# Mutating a nanobody against a bacterial nucleotidyltransferase domain

The target is a bacterial protein containing a nucleotidyltransferase domain. Its binding site spans strands and helices, with a hydrophobic patch bordered by charged side chains.

Target sequence: MASQFGLDASVIHRIRETLAGFPEIRRAVLYGSRAKGDFRPGSDIDLTLDTEGDTSLGFLYRVMEAIEELDLIYSFDISLFAHIENENLIEHIERVGVAFYHAETFAAEQAEKGRRLIYSEQSYQSEA

Starting nanobody sequence: EVQLVESGGGLVQAGGSLRLSCVASGITIGYRWMAWYRQPPGNERDWVATIYANGTAYADSVKGRFTVSRDNAKNTLYLQMNSLEPEDTATYYCWDARSRIWGQGTLVTVSS

The predicted pose of the binder on its target:
Amino acid sequence: MASQFGLDASVIHRIRETLAGFPEIRRAVLYGSRAKGDFRPGSDIDLTLDTEGDTSLGFLYRVMEAIEELDLIYSFDISLFAHIENENLIEHIERVGVAFYHAETFAAEQAEKGRRLIYSEQSYQSEA
Amino acid sequence: EVQLVESGGGLVQAGGSLRLSCVASGITIGYRWMAWYRQPPGNERDWVATIYANGTAYADSVKGRFTVSRDNAKNTLYLQMNSLEPEDTATYYCWDARSRIWGQGTLVTVSS
């Protein structure tokens, strides 16, 4: 819970929040050493994005810029899944990839956190 | 040529169950990322469930009621739908992430 993929929960959350700012991104899948569990502290964060609609390289550039603005210490390798042509890489990603982000699931989790916060505030007010 | 053919739709009473099938040809579904979507009448296509090599994901509206699975021997993706509600009325589509191919869809109507 405190960490997953060799990353702190706060780092994971910040990355997911950034991805959520792009409605075209429906899912992101982590692959590479962090997905397999044989990473080192300096290992890249390898993400491939599954998107809806006609998503250009210009779109990918804007996503990469948003990630860079987080000023994280990690190097990212970000791709659009539909643009990968190497069949061996595709098969590898499909076989070992771990779901990192799913747009609808993330939105539901954020809505649930908002409800919990409201409930907790109501409970404290009742006790006062 | 990749083809996905859905079947198993029909009319069912609220609270009932239905199992949808998606038979694939031109690919081996194995560990591929595949999904079910649905399009309610007059509305946009909504995501329902995705199957990965090592897991599944579900939309909140169907979680606990629907189960996506596959049978590699039959090259078939399934959607088991339980506790159906009228809001589940839609055309259900199978989708393959790698090829980006959609099936033709199968209509599910849930009556009160």
């Amino acid at each position: 819970m405190a960490s997953q993929f060799g990353l702190d929960a706060s780092v994971i959350h910040r990355i997911r929040e950034t991805l959520a700012g792009f409605p075209e991104i429906r899912r992101a899948v982590l692959y590479g050493s962090r997905a397999k569990g044989d990473f080192r502290p300096g290992s890249d964060i390898d993400l491939t994005l599954d998107t809806e609609g006609d998503t250009s390289l210009g779109f990918l550039y804007r996503v990469m810029e948003a990630i860079e603005e987080l000023d994280l210490i990690y190097s990212f390798d970000i791709s659009l899944f539909a643009h990968i042509e190497n069949e061996n890489l595709i098969e590898h990603i499909e076989r070992v990839g771990v779901a990192f982000y799913h747009a609808e699931t993330f939105a539901a989790e954020q809505a649930e956190k908002g409800r919990r916060l409201i409930y907790s505030e109501q409970s404290y007010q009742s006790e006062a | 040529e990749v083809q996905l053919v859905e079947s198993g739709g029909g009319l069912v009473q609220a609270g009932g169950s239905l199992r949808l099938s998606c038979v694939a040809s031109g690919i081996t579904i194995g560990y591929r990322w595949m999904a079910w979507y649905r399009q309610p009448p007059g509305n946009e296509r909504d995501w329902v469930a995705t199957i990965y090599a090592n897991g599944t994901a579900y939309a909140d509206s169907v979680k606990g009621r629907f189960t996506v699975s596959r049978d590699n021997a039959k090259n078939t993706l399934y959607l088991q739908m339980n506790s159906l509600e009228p809001e589940d009325t839609a055309t259900y589509y199978c989708w393959d992430a790698r090829s980006r191919i959609w099936g033709q869809g199968t209509l599910v109507t849930v009556s009160s």

All structures and binding changes here are computational predictions, not experimental observations. Residues are numbered sequentially along each chain, without an antibody numbering scheme.

Initially, the binder's Trp33, in the first of its three binding loops (CDR1), lies against target Val29, Thr48, Phe81, Ile93 and Glu94. CDR2 meets target Arg27, Arg95 and Ala99, while CDR3 supplies a salt bridge to Glu94. Each round mutates the baseline, the best binder design so far, and is compared with it.

## Round 1: Lys32 and Ser53

Lysine in place of Arg32, with serine in place of Ala53, is computed to be strongly unfavorable. In the baseline, Arg32 of CDR1 rests on target Glu94, and Ala53 of CDR2 on target Arg95. Both mutations are chemically modest, yet the variant cannot be placed reliably on the target, so contacts offer no explanation.

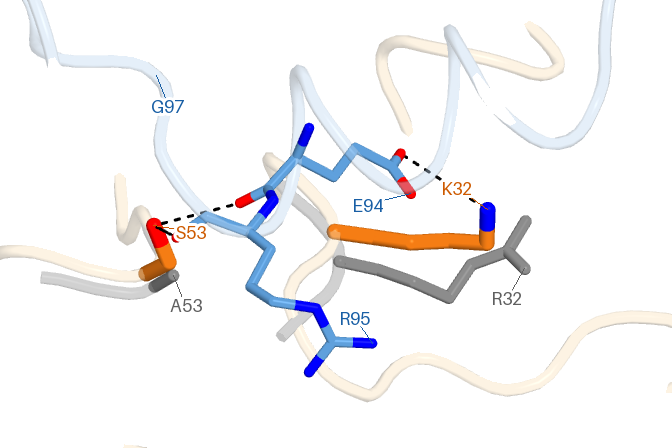
Lysine in place of Arg32 and serine in place of Ala53 near target Glu94 and Arg95, with old side chains gray, new ones orange and target residues blue. Only one of the repeated predictions is pictured each time, with dashes for its possible hydrogen bonds; the text goes by what most predictions agree on, which may be fewer bonds.

## Round 2: Phe31 and Gln98

Phenylalanine in place of Tyr31 and glutamine in place of Arg98 are predicted to impair binding greatly. Tyr31 lies along target Glu91, Glu94 and Arg95, while Arg98 of CDR3 touches target Ile90 and pairs with Glu94. The mutations remove a hydroxyl and a positive charge beside acidic residues, which may matter, but no dependable complex emerges.

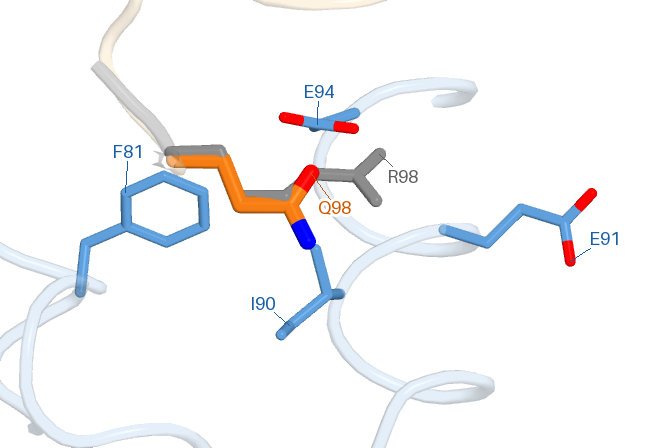
Glutamine in place of Arg98, near target Ile90 and Glu94.

## Round 3: Arg54

With arginine in place of Asn54, the modelled interaction gets stronger. The CDR2 asparagine hydrogen-bonds to the backbone of target Arg95. Arginine instead reaches the target backbone at Ala35 and Val96 and lies against Val96 and Val98, suggesting that a long chain with a charged tip suits this spot. Binder Arg100 also gains a salt bridge to target Asp50. Arg54 joins the baseline.

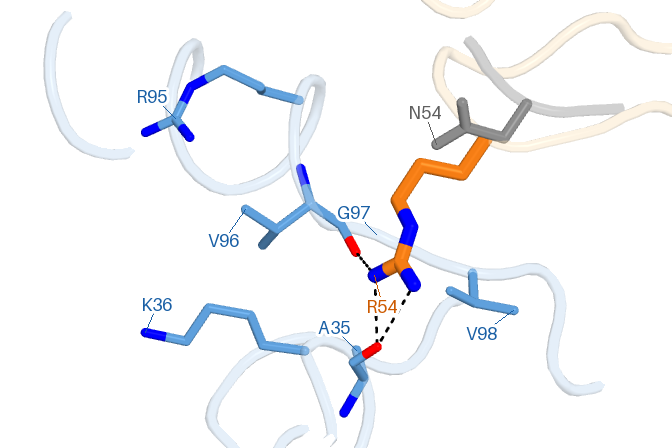
Arginine in place of Asn54, near target Ala35, Arg95, Val96 and Val98.

## Round 4: Leu52

Leucine in place of Tyr52 is computed to be unfavorable. This CDR2 tyrosine contacts target Ala99 and His102 and hydrogen-bonds to the histidine. Leucine finds nonpolar partners in target Val29, Val98 and Ala99 but cannot make that bond. Binder Trp33 also loses target Thr48, Ile93 and a hydrogen bond to the Glu94 backbone, and new contacts elsewhere apparently fail to compensate.

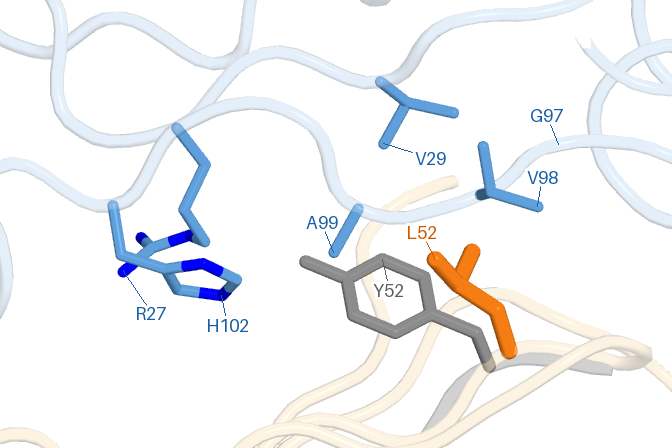
Leucine in place of Tyr52, near target Val29, Ala99 and His102.

## Round 5: Thr53 and Thr57

Threonine in place of both Ala53 and Ala57 is predicted to impair binding. Thr53 stays against target Arg95 and adds a hydrogen bond to the Glu94 backbone. Further along CDR2, Thr57 gives up alanine's contact with target His102 and only grazes Ala99. That loss may outweigh the new bond, although the two effects cannot be separated.

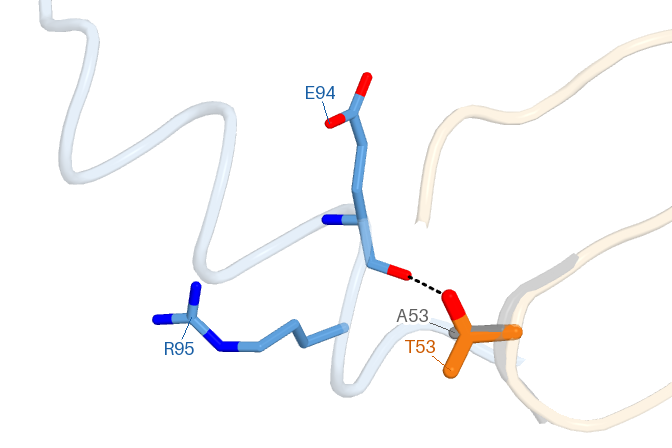
Threonine in place of Ala53, near target Glu94 and Arg95.

## Round 6: Val57 and Phe97

Valine in place of Ala57, with phenylalanine in place of Ala97, is computed to be favorable. Valine keeps the contact with target His102. In CDR3, where alanine only brushes target Phe81, phenylalanine reaches Arg27 and Asp50, though binder Arg100 loses a hydrogen bond to the backbone of target Thr51. Added nonpolar surface at either position could explain the gain. Both mutations carry forward.

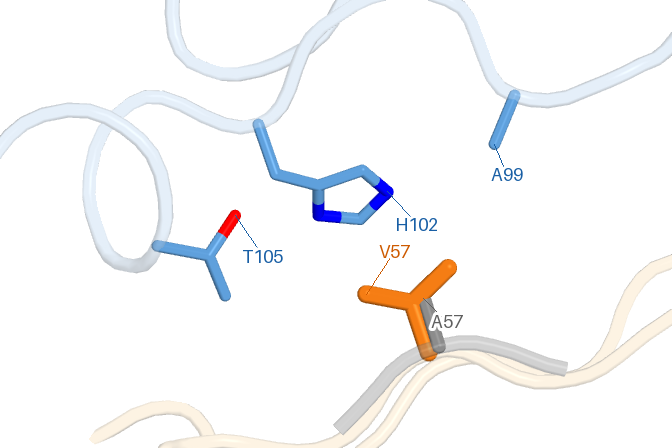
Valine in place of Ala57, near target Ala99, His102 and Thr105.

## Round 7: Asn31 and Ala97

Asparagine in place of Tyr31 and alanine in place of Phe97 are predicted to improve binding. Both reduce direct contact: Asn31 leaves target Glu91 and only skims Glu94 and Arg95, while Ala97 trades target Arg27 and Asp50 for a faint touch on Phe81. Binder Arg32 also leaves target Glu94.

However, binder Thr50 now meets target His102, binder Trp95 meets target Arg27, and binder Arg100 recovers its backbone bond. The smaller residues may let their neighbors settle. The baseline now carries Asn31, Arg54 and Val57, with the original Ala97 restored.

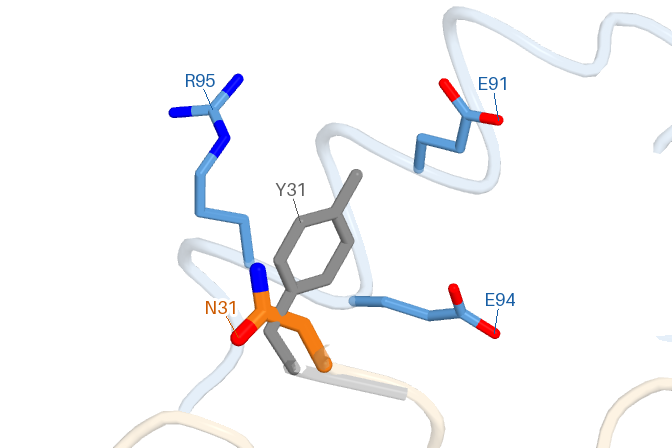
Asparagine in place of Tyr31, near target Glu91, Glu94 and Arg95.

## Round 8: Lys54

Lysine in place of Arg54 leaves predicted binding essentially unchanged. Lysine still lies against target Val96 but lacks arginine's backbone hydrogen bonds and its contact with Val98. Length and positive charge may therefore matter more than those particular bonds. The baseline keeps arginine.

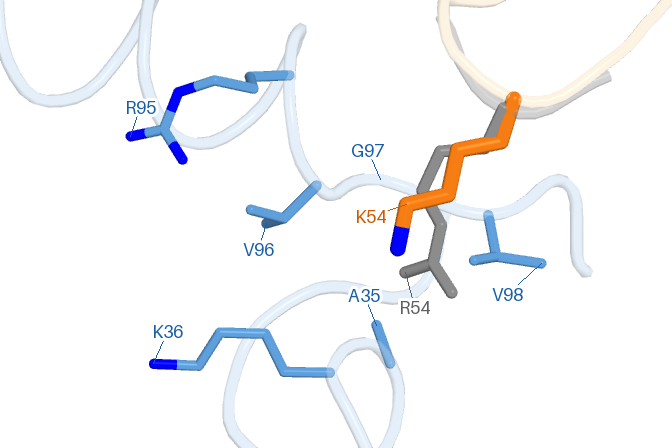
Lysine in place of Arg54, near target Ala35, Val96 and Val98.

## Round 9: Ser57 and Gly97

With serine in place of Val57 and glycine in place of Ala97, the modelled interaction gets much weaker. Position 57 still meets target His102, and position 97 still grazes Phe81. The losses lie elsewhere: binder Trp33 drops its hydrogen bond, and binder Trp47 and Thr50 leave target Thr105 and His102, respectively. Smaller, more flexible residues may support the loops less well.

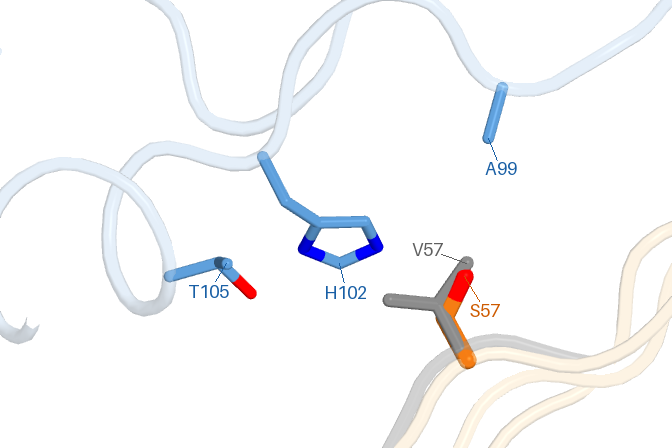
Serine in place of Val57, near target His102 and Thr105.

## Round 10: Ser52 and Leu58

Serine in place of Tyr52, with leucine in place of Tyr58, is computed to be highly unfavorable. Tyr52 now covers target Val29, Ala99 and His102, whereas Tyr58 hardly reaches Thr105. Neither replacement holds a lasting contact, and binder Trp33 and Tyr37 lose their hydrogen bonds. Removing the ring at 52 is the likelier cause, though it is not isolated here.

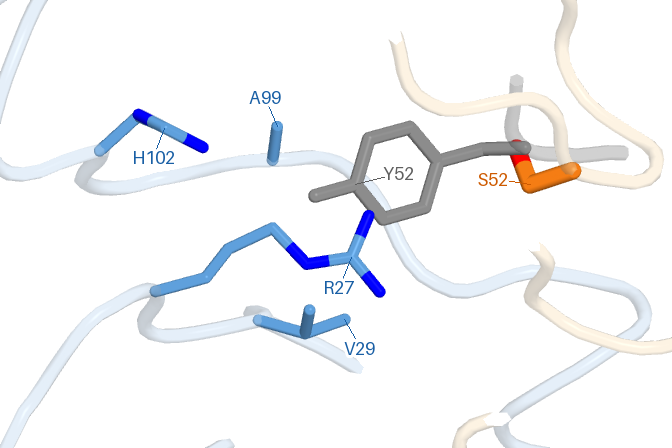
Serine in place of Tyr52, near target Val29, Ala99 and His102.

## Round 11: Leu52 and Tyr54

Leucine in place of Tyr52 and tyrosine in place of Arg54 are predicted to impair binding severely. Leucine again forfeits target His102, and Tyr54 touches target Val96 without arginine's backbone bonds or charge. Binder Trp33 loses the same contacts as in round 4, suggesting that Tyr52 helps position it.

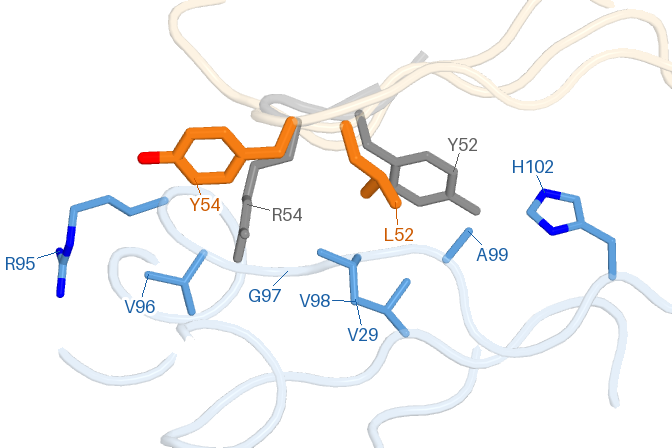
Leucine in place of Tyr52 and tyrosine in place of Arg54, near target Val96, Val98 and His102.

## Round 12: Ala100

Alanine in place of Arg100 makes the modelled interaction weaker. This CDR3 arginine forms a salt bridge with target Asp50 and a hydrogen bond to the Thr51 backbone. Short, uncharged alanine keeps no stable contact, so losing those polar links is the probable cause.

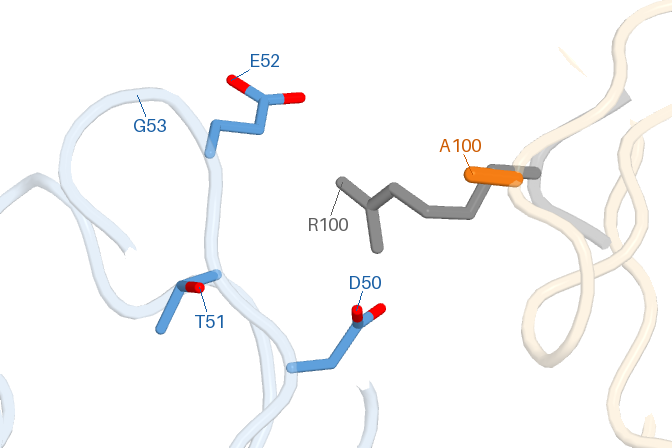
Alanine in place of Arg100, near target Asp50 and Thr51.

## Round 13: Val33 and Gln53

Valine in place of Trp33, with glutamine in place of Ala53, is computed to be very unfavorable. The variant's position on the target is uncertain. Valine probably cannot cover the hydrophobic patch spanned by tryptophan, and its side chain cannot hydrogen-bond to the backbone of target Glu94. Glutamine may also crowd target Arg95, where alanine fits.

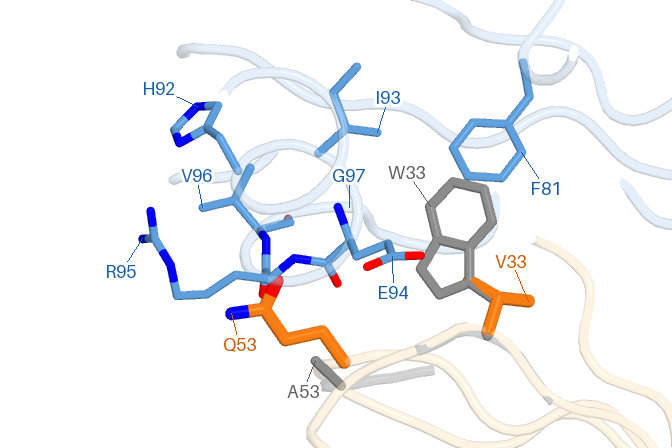
Valine in place of Trp33 and glutamine in place of Ala53, overlaid on the earlier design's pose near target Phe81, Ile93, Glu94 and Arg95.

## Round 14: Arg52

With arginine in place of Tyr52, the modelled interaction gets far weaker. No trustworthy arrangement of the complex is found. Plausibly, a flexible, charged chain is a poor substitute for a ring that covers the target's nonpolar Val29 and Ala99, especially with positive Arg27 nearby.

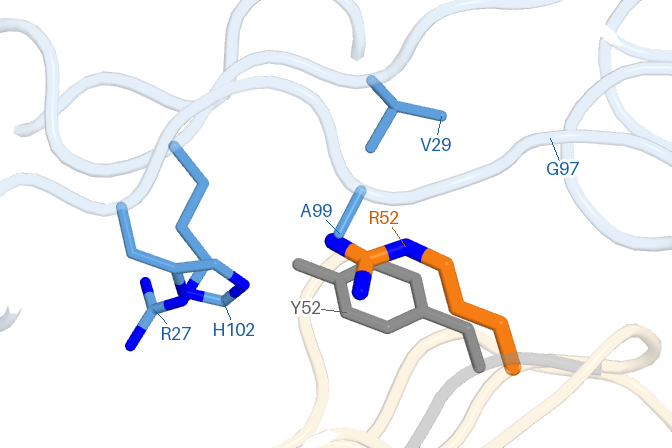
Arginine in place of Tyr52, near target Arg27, Val29 and Ala99.

## Round 15: Pro97

Proline in place of Ala97 is predicted to impair binding sharply. Alanine's faint contact with target Phe81 disappears. In addition, binder Trp33 loses target Thr48 and its hydrogen bond, and binder Thr50 leaves target His102. Proline restricts the backbone and lacks an amide hydrogen, so it may reshape CDR3 and shift the wider interface.

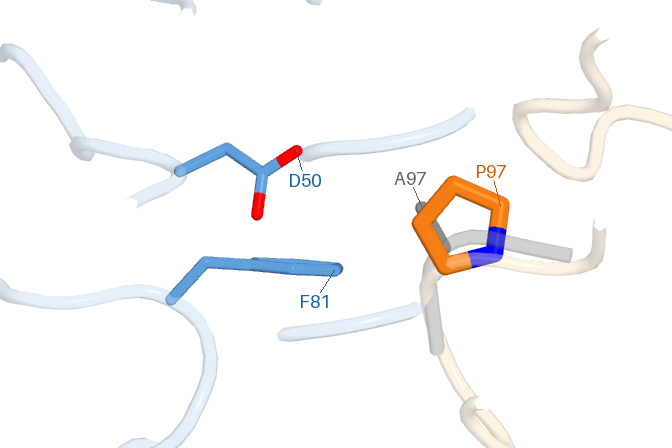
Proline in place of Ala97, near target Asp50 and Phe81.

## Round 16: Gln98

Glutamine in place of Arg98, this time alone, is computed to be unfavorable. Glutamine preserves the contact with target Ile90 but loses the salt bridge to Glu94. Binder Arg32 returns to that glutamate without making up the difference, which suggests that the charge pair itself is valuable.

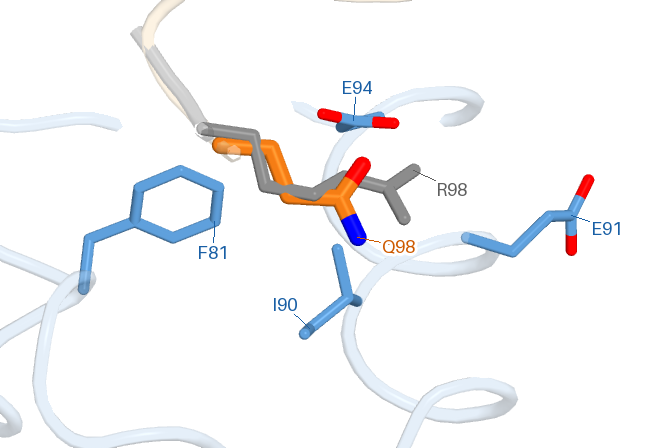
Glutamine in place of Arg98, near target Phe81, Ile90 and Glu94.

## Round 17: Asn54 and Leu57

With asparagine in place of Arg54 and leucine in place of Val57, the modelled interaction gets weaker. Asparagine returns to the backbone of target Arg95, giving up Ala35, Val96 and Val98. Leucine still meets target His102, but binder Thr50 loses that histidine and binder Tyr52 loses target Val29. The result agrees with round 3, although leucine may contribute.

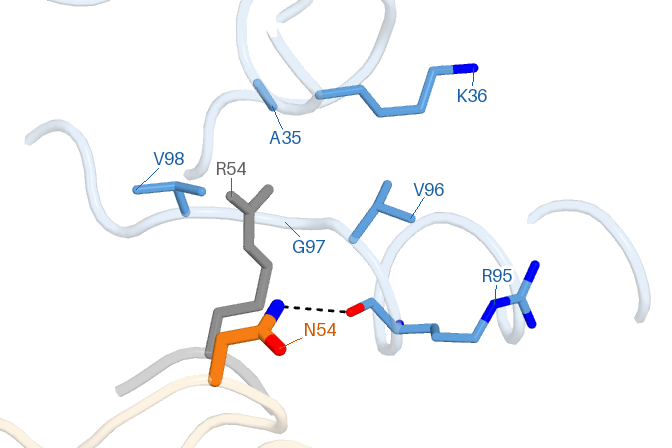
Asparagine in place of Arg54, near target Ala35, Arg95 and Val96.

## Round 18: Ser53 and Leu57

Serine in place of Ala53 and leucine in place of Val57 are predicted to impair binding greatly. Both keep their old partners, and serine adds hydrogen bonds to the target backbone at Glu94 and Arg95. Yet binder Trp33 loses its own bond to Glu94, perhaps through competition. Binder Thr50 and Tyr52 show the same losses as in round 17, hinting that leucine crowds them.

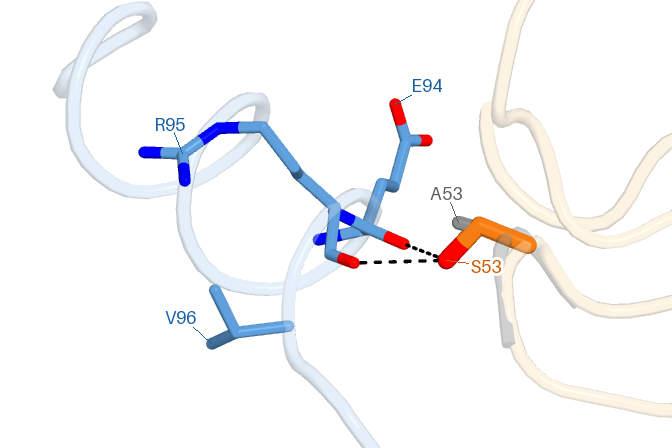
Serine in place of Ala53, near target Glu94 and Arg95.

## Round 19: Lys50

Lysine in place of Thr50 is computed to be strongly unfavorable. The compact CDR2 threonine sits against target His102. A long, positive side chain may not fit there, or may be repelled by target Arg27, but the variant yields no reliable structure for checking either idea.

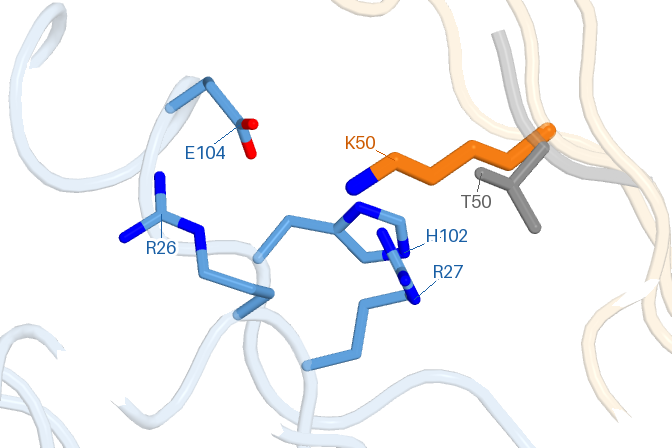
Lysine in place of Thr50, overlaid on the earlier design's pose near target Arg27, His102 and Glu104.

## The final design and what the target wants

The best design is the baseline from round 7, with asparagine in place of Tyr31, arginine in place of Asn54 and valine in place of Ala57. It is predicted to bind far better than the start, and its interface is modelled with confidence. Only the benefit of Arg54 is isolated by a single mutation.

Final sequence: EVQLVESGGGLVQAGGSLRLSCVASGITIGNRWMAWYRQPPGNERDWVATIYARGTVYADSVKGRFTVSRDNAKNTLYLQMNSLEPEDTATYYCWDARSRIWGQGTLVTVSS

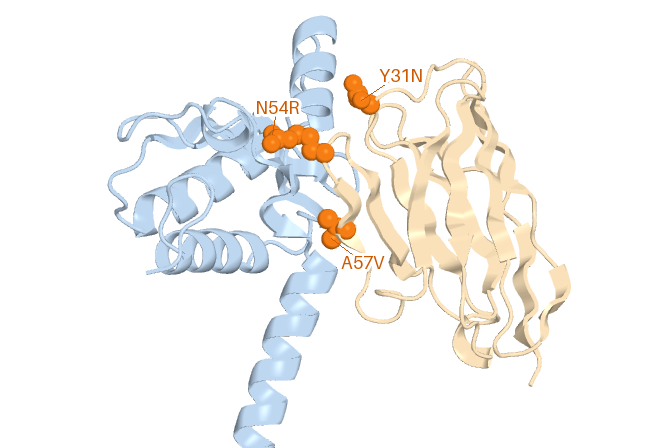
The final complex, with the target pale blue, the binder pale orange and side chains that differ from the start as orange spheres.

The predictions favor an aromatic center on the binder: Trp33 on the patch around target Val29, Phe81 and Ile93, and Tyr52 hydrogen-bonded to target His102. Around it they favor long, positive side chains, with Arg98 facing target Glu94, Arg100 facing target Asp50, and arginine or lysine at 54 along target Val96. The binder's Tyr37 and Trp95 meet target Arg27, and its Trp47 meets target His102, Glu104 and Thr105, though these three binder positions remain untested.

Elsewhere on the binder, the predictions favor compact residues: threonine at 50, alanine at 53 and valine at 57. Neither 31 nor 97 needs a ring. They argue against replacing Tyr52, removing either CDR3 salt bridge, or introducing lysine at 50 or proline at 97. Polar replacements at 53 and 57, leucine at 57 and glycine at 97 also warrant caution, although each is tested only alongside another mutation.